# Side-chain replacements in a minibinder against a barstar domain protein

The target was a barstar (barnase inhibitor) domain-containing protein from Monoglobus pectinilyticus.

Target sequence: MNQITLDLTGCKSPLELHLIIKNTFGFPDFYGNNLSALWDSLWEYCPPDTVIYVKGVNTLPKDFDEYMNKIFDIFKRLEDEDENIKFEIMS

Starting minibinder sequence: SLVRRFGIYLEYSFENAQPKTPEEYEAVAEEALREFTARLVQSPSFLALSEGEQRRLLAAIEERAPEVLREALQ

A model of the two together, with the target as the first chain:
Amino acid sequence: MNQITLDLTGCKSPLELHLIIKNTFGFPDFYGNNLSALWDSLWEYCPPDTVIYVKGVNTLPKDFDEYMNKIFDIFKRLEDEDENIKFEIMS
Amino acid sequence: SLVRRFGIYLEYSFENAQPKTPEEYEAVAEEALREFTARLVQSPSFLALSEGEQRRLLAAIEERAPEVLREALQ
């Protein structure tokens, strides 16, 4: 099973978040840096048989929590749609 | 399923655009349908389908849009 780690340590903004995600998954340069773009890109570019780990969540600004929950929801929905994908937040 | 994936895509499109009037919701939904469909018709999994399966899938996605729109406007 492939492992992809999304390292959010020190991330401070939605734009920076999307740049980290884009680079981690190898999304194309036309990636839109928003929630619908993330959802669309993940089911196209996330490799099969993959565990996605997220680390550094405790370093995020408090006012970022609401947006980050929407991001986590997208990954959880991806896991729901594809039995070969797992999503885990590291403690 | 792709129909369910489109429904979720449209929900996030509303989150992105933050429409305020029914007309703005409709405009967002029309653009989302066009964008999602344009990428779908070029995907390998769609191209592997028969022509009849392709038409049925596109029709189902088109039917999903007004369902999501109606729920958002409630």

All structures, and every judgment that a change strengthened, weakened or preserved binding, came from computation and not from measurement.

1. The first mutant, Y12Q+E15Y, altered the binder's first helix, where Y12 lay against target L35, S36, W39 and I74, and E15 touched target L35 and formed a salt bridge with K70. On evaluation, the pair was predicted to hurt binding severely, and the starting sequence remained the working design. No reliable complex emerged. Glutamine probably covered the largely nonpolar patch less well than an aromatic ring, while tyrosine lacked the charge to pair with lysine; either loss could have been responsible.

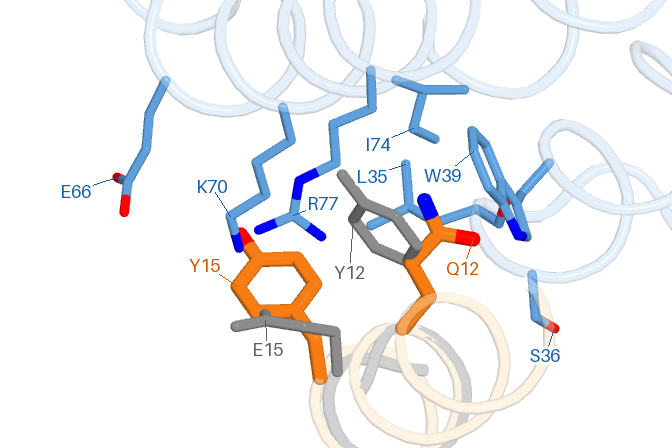
Y12Q+E15Y near target L35, W39, K70 and I74, with old side chains in gray, new ones in orange and target residues in blue. Dashes in these pictures mark polar contacts in a single prediction; some don't hold up in repeat predictions, and the text doesn't count them.

2. E11D+E15R changed two glutamates of the same helix, E11 paired with target R77 and E15 with target K70. Once these replacements were made, the binder was expected to grip far more loosely than the working design, and they were dropped. The bound geometry was uncertain. Aspartate kept the charge but shortened the reach, and arginine would have brought a positive charge toward K70, a plausible source of repulsion.

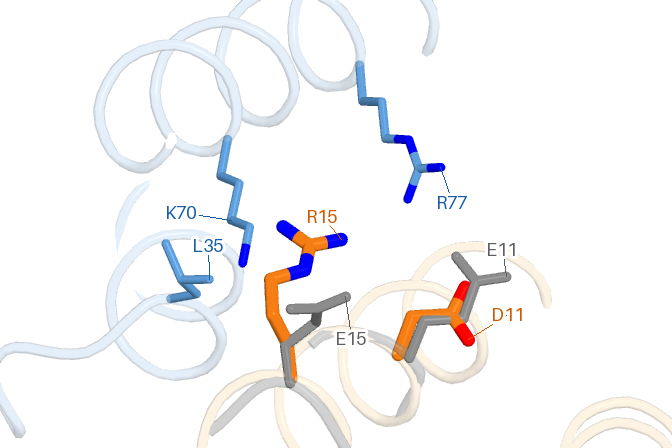
E11D+E15R beside target L35, K70 and R77.

3. S1L+E15Y replaced the binder's terminal serine, whose backbone hydrogen-bonded to target E81, and again the glutamate facing target K70. Binding was expected to be much weaker than that of the working design, which stayed in place. No convincing pose was found. Since leucine could in principle make the same backbone bond, suspicion fell on the bulky tyrosine shared with the first mutant, although it was never tested alone.

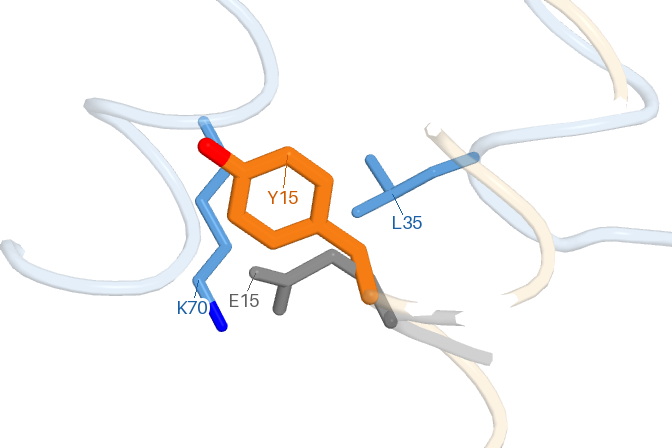
E15Y with target L35 and K70.

4. In L2A+R39Q, the residues replaced were L2, which rested on target W43, and R39, which reached from the binder's second helix to form a salt bridge with target D40. Carrying both changes, the binder was greatly impaired in predicted binding, and the mutant was set aside. Its position on the target could not be established. A smaller nonpolar contact and the loss of a charge pair were both possible causes.

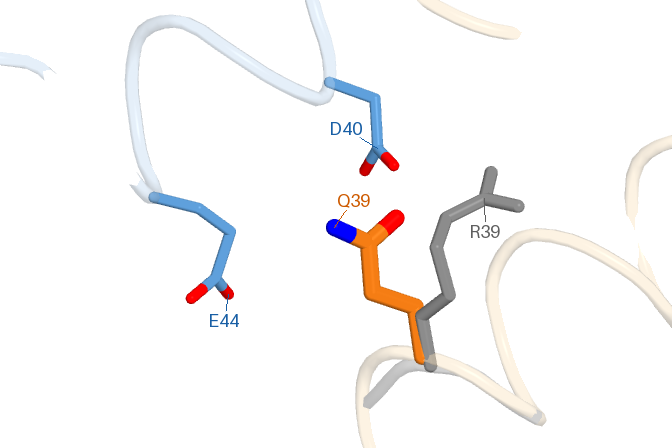
R39Q near target D40 and E44.

5. L2F+Y12D exchanged the binder leucine on target W43 and the tyrosine covering target L35, S36, W39 and I74. The combination was computed to harm binding badly and was discarded. No trustworthy pose resulted. A short carboxylate would be costly to bury against nonpolar side chains, making Y12D the likelier cause, though the larger ring at position 2 may have contributed.

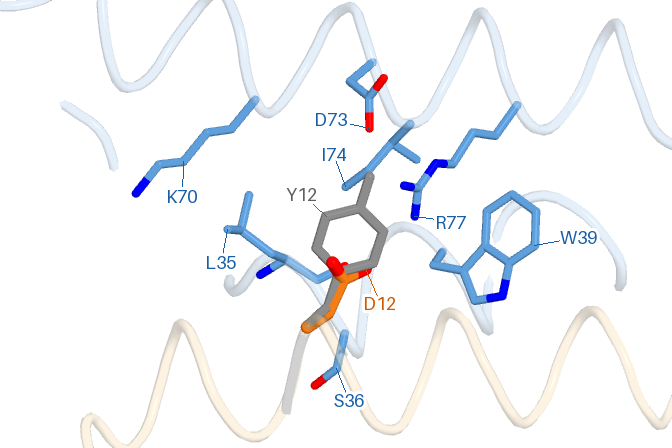
Y12D among target L35, S36, W39 and I74.

6. I8F+R39H involved I8, which lay in the first helix against target W39 and R77, and R39, the partner of target D40. With these replacements the binder was predicted to hold on more tightly, and the mutant became the working design. F8 kept both neighbors. H39 only grazed D40, but binder R5 now formed a salt bridge with it. The phenyl ring may have offered more surface to the tryptophan and arginine while R5 compensated for the lost charge pair, but neither replacement could be credited separately.

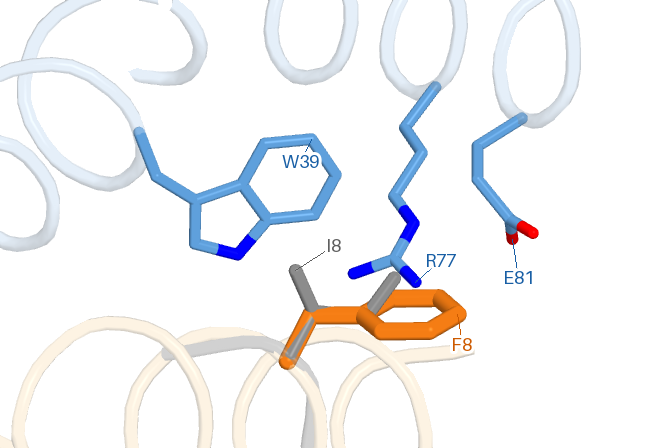
I8F against target W39, R77 and E81.

7. R5F+E15D changed two charged residues of the first helix. R5 touched target W39 and W43, made a backbone hydrogen bond to W39 and paired with D40; E15 paired with target K70. Expected binding was far below that of the working design, and neither change was kept. The complex could not be modelled with confidence. Phenylalanine might suit tryptophan neighbors but could not pair with D40, and aspartate may have fallen short of K70.

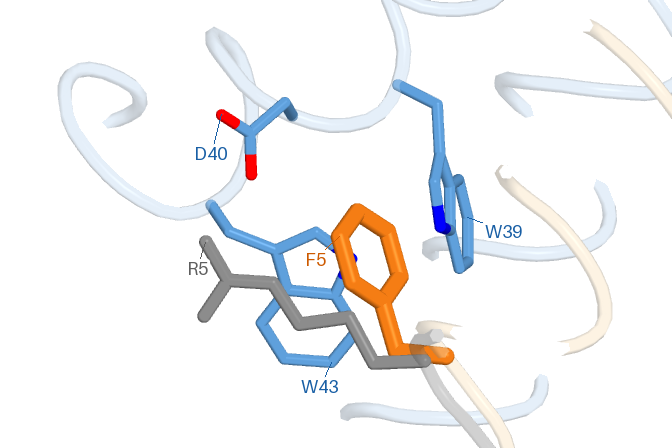
R5F beside target W39, D40 and W43.

8. R4V+R5I replaced adjacent binder arginines, R4 in a salt bridge with target E81 and R5 among target W39, D40 and W43. So altered, the binder was heavily impaired in computed binding, and the working design stood. No dependable pose was obtained. Both positive charges were removed from an acidic neighborhood, and the short, beta-branched substitutes, which favor helices less than arginine does, may also have loosened the start of the helix.

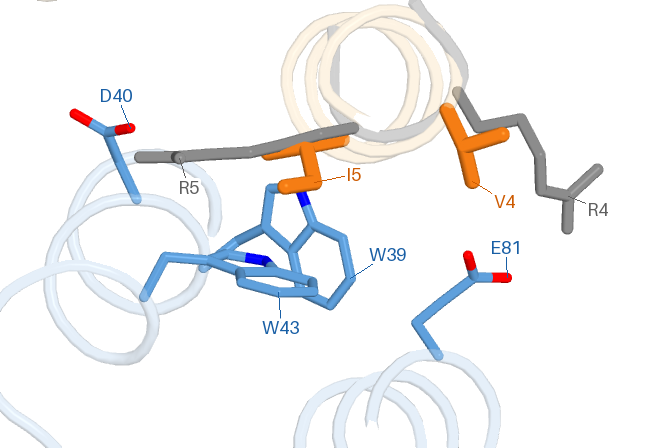
R4V+R5I near target W39, D40, W43 and E81.

9. N16D was a single replacement in the first helix. The asparagine touched target N34 and L35 and hydrogen-bonded to N34, S36 and the backbone of L35. Evaluation predicted that the change helped binding greatly, and it entered the working design. D16 gave up the bond to N34 but kept the other contacts and added a bond to the backbone of S36. Because L35 and S36 begin a target helix, the carboxylate probably capped its exposed backbone NH groups and complemented the partial positive charge there. Elsewhere, binder E15 regained contact with L35, H39 hydrogen-bonded to target D40, and R5 no longer packed against target W39.

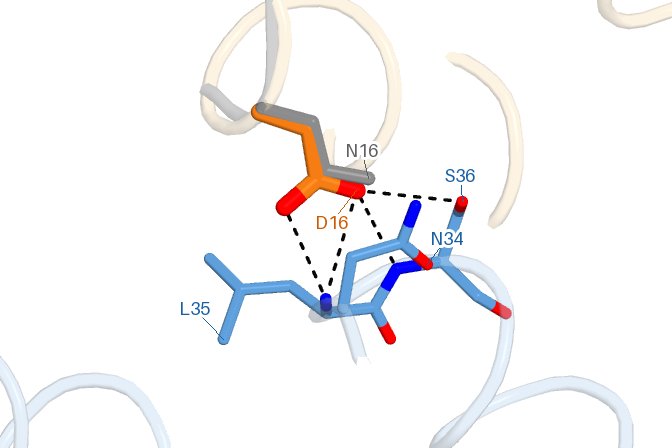
N16D with target N34, L35 and S36.

10. L2I+F8T changed binder L2, by then without a steady target contact, and F8, which touched target W39, R77 and E81. The binder was then expected to grip about as tightly as the working design, which was retained. I2 also stayed off the target. T8 left E81 but still touched W39 and hydrogen-bonded to R77, perhaps offsetting the lost ring. Binder H39 traded its bond to target D40 for contact with target F30, and binder F36 met D40.

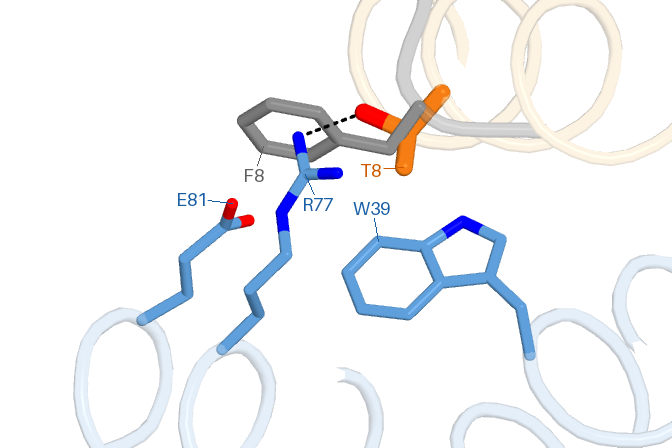
F8T beside target W39, R77 and E81.

11. R4M+Y12F replaced binder R4, which touched and paired with target E81, and Y12, which covered target L35, S36, W39, I74 and R77 and hydrogen-bonded to R77. Predicted binding was much weaker than the working design's, so the mutant was not pursued. No credible complex was produced. Each change preserved much of the side chain's shape but removed a polar group, and this mutant alone could not show which loss mattered.

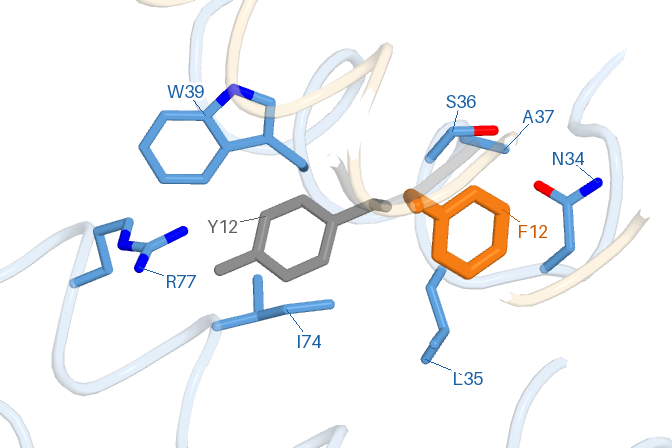
Y12F near target L35, S36, W39, I74 and R77.

12. F8N+Y12F altered two binder rings a helical turn apart, both in contact with target W39 and R77. Carrying this pair, the binder was essentially unchanged in predicted binding, and the working design was kept. N8 touched W39 and hydrogen-bonded to R77, while F12 preserved all the tyrosine's packing without its hydrogen bond. Binder R5 returned to W39, H39 lost its bond to target D40, and binder S43 and P44 left target E44. The hydroxyl thus seemed dispensable, pointing to R4M in the previous mutant, although N8 may have stood in for it here.

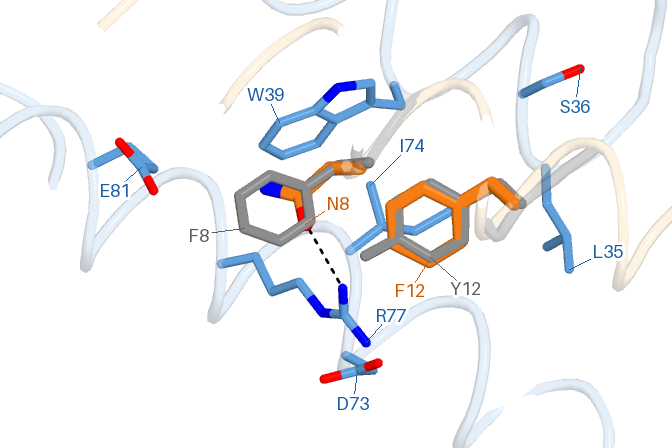
F8N+Y12F among target L35, W39, I74 and R77.

13. E11Q+E15A neutralized binder E11, in a salt bridge with target R77, and shortened E15, which at this stage touched only target L35. By computation the pair neither helped nor hurt binding appreciably, and it was not adopted. Q11 hydrogen-bonded to R77, and A15 scarcely reached L35. Neither charge appeared essential in this background, so the earlier losses involving position 15 may have reflected ill-fitting substitutes, the accompanying replacements or the absence of D16.

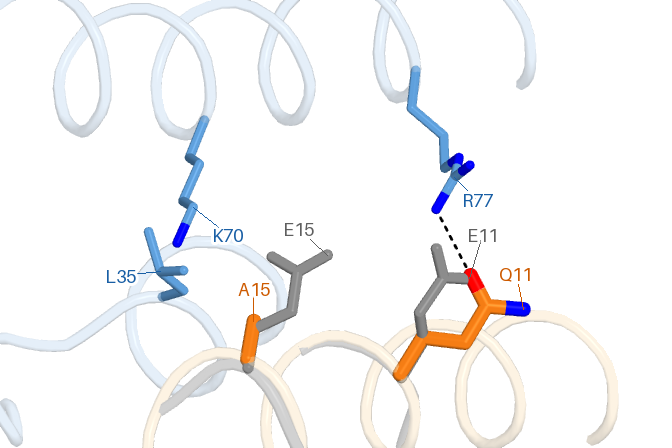
E11Q+E15A near target L35, K70 and R77.

14. R5M+Y9G replaced binder R5, which lay on target W43 and made a backbone bond to W39, and Y9, which spanned target S36, W39 and D40. With both in place, the predicted grip was far looser than the working design's, and the mutant was rejected. Its pose was unresolved. Glycine removed a broad contact surface and probably destabilized the helix, while methionine removed a charge near D40; their shares could not be separated.

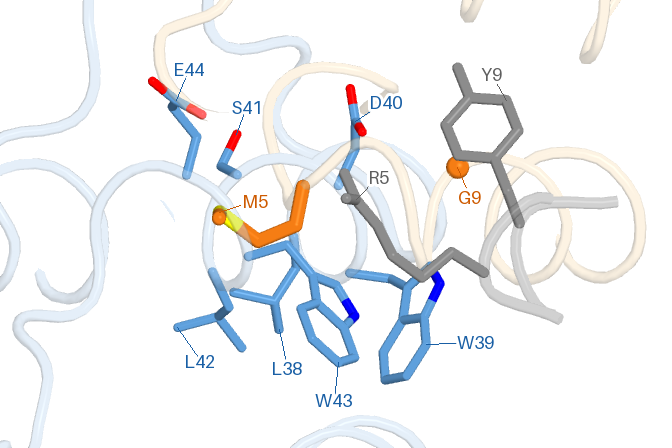
R5M+Y9G beside target W39, D40 and W43.

15. F8T+S45E changed the binder ring on target W39, R77 and E81, together with a serine in the third helix that hydrogen-bonded to target E44. Binding was expected to be stronger than the working design's, and both replacements were carried forward. T8 touched W39 and R77, but E45 made no lasting target contact. Binder Y12 lost its bond to R77, and binder S43 and P44 left E44. These contacts did not explain the gain. F8T had been roughly neutral alongside L2I, which hinted at a role for S45E without establishing one.

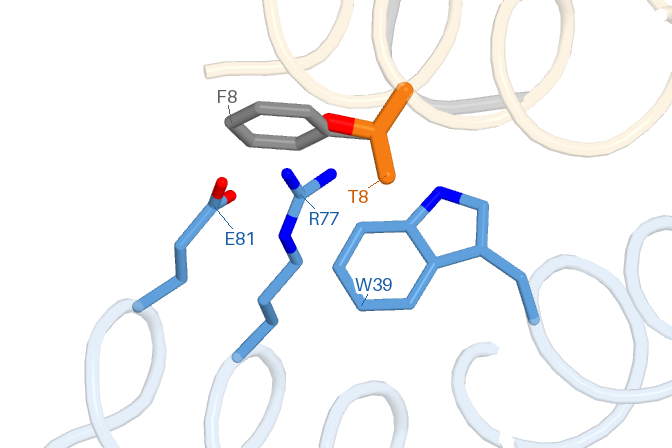
F8T with target W39, R77 and E81.

16. S13Y enlarged a residue of the first helix that only brushed target S36. The binder was about unchanged in predicted binding, and the working design was left as it was. Y13 did settle against S36, but contact with one small polar residue apparently added little.

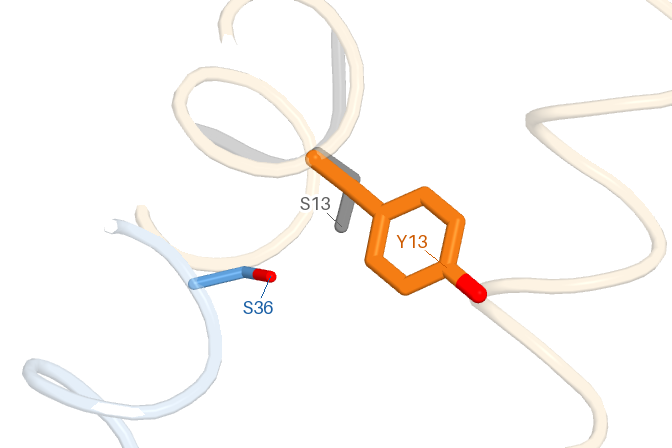
S13Y next to target S36.

The best design overall came from mutant 15 and differed from the start by I8T+N16D+R39H+S45E. Its interface was modelled with confidence, and its predicted binding was far better than that of the starting binder.

Final sequence: SLVRRFGTYLEYSFEDAQPKTPEEYEAVAEEALREFTAHLVQSPEFLALSEGEQRRLLAAIEERAPEVLREALQ

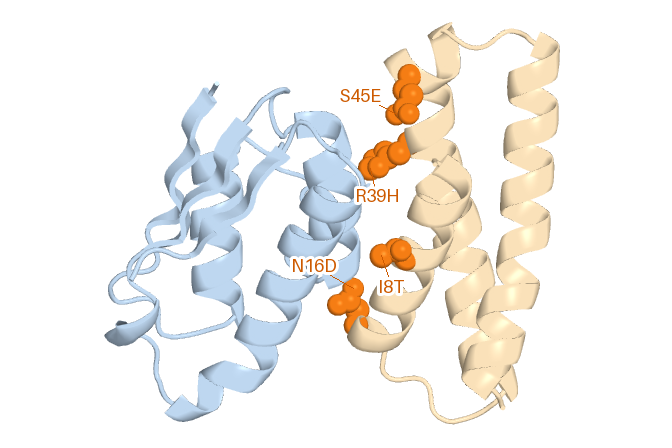
The whole final complex, with the target in pale blue, the binder in pale orange and the side chains that differ from the start as orange spheres.

The predictions favored an interface carried by the binder's first helix. The clearest preference was for aspartate at position 16, facing the start of the target helix at L35 and S36. Position 12 appeared to need an aromatic ring over target L35, W39 and I74, and tyrosine at 9 and arginines at 4 and 5 were best retained near target W39, D40, W43 and E81, although all these were varied only in pairs. Position 8 accepted a ring or a small polar group between target W39 and R77. The final design kept glutamates at 11 and 15 opposite target R77 and K70, though glutamine and alanine were tolerated together, and its H39 hydrogen-bonded to target D40. The combinations to avoid, by prediction, included those placing glutamine or aspartate at 12, glycine at 9, nonpolar residues at 4 or 5, or tyrosine, arginine or aspartate at 15.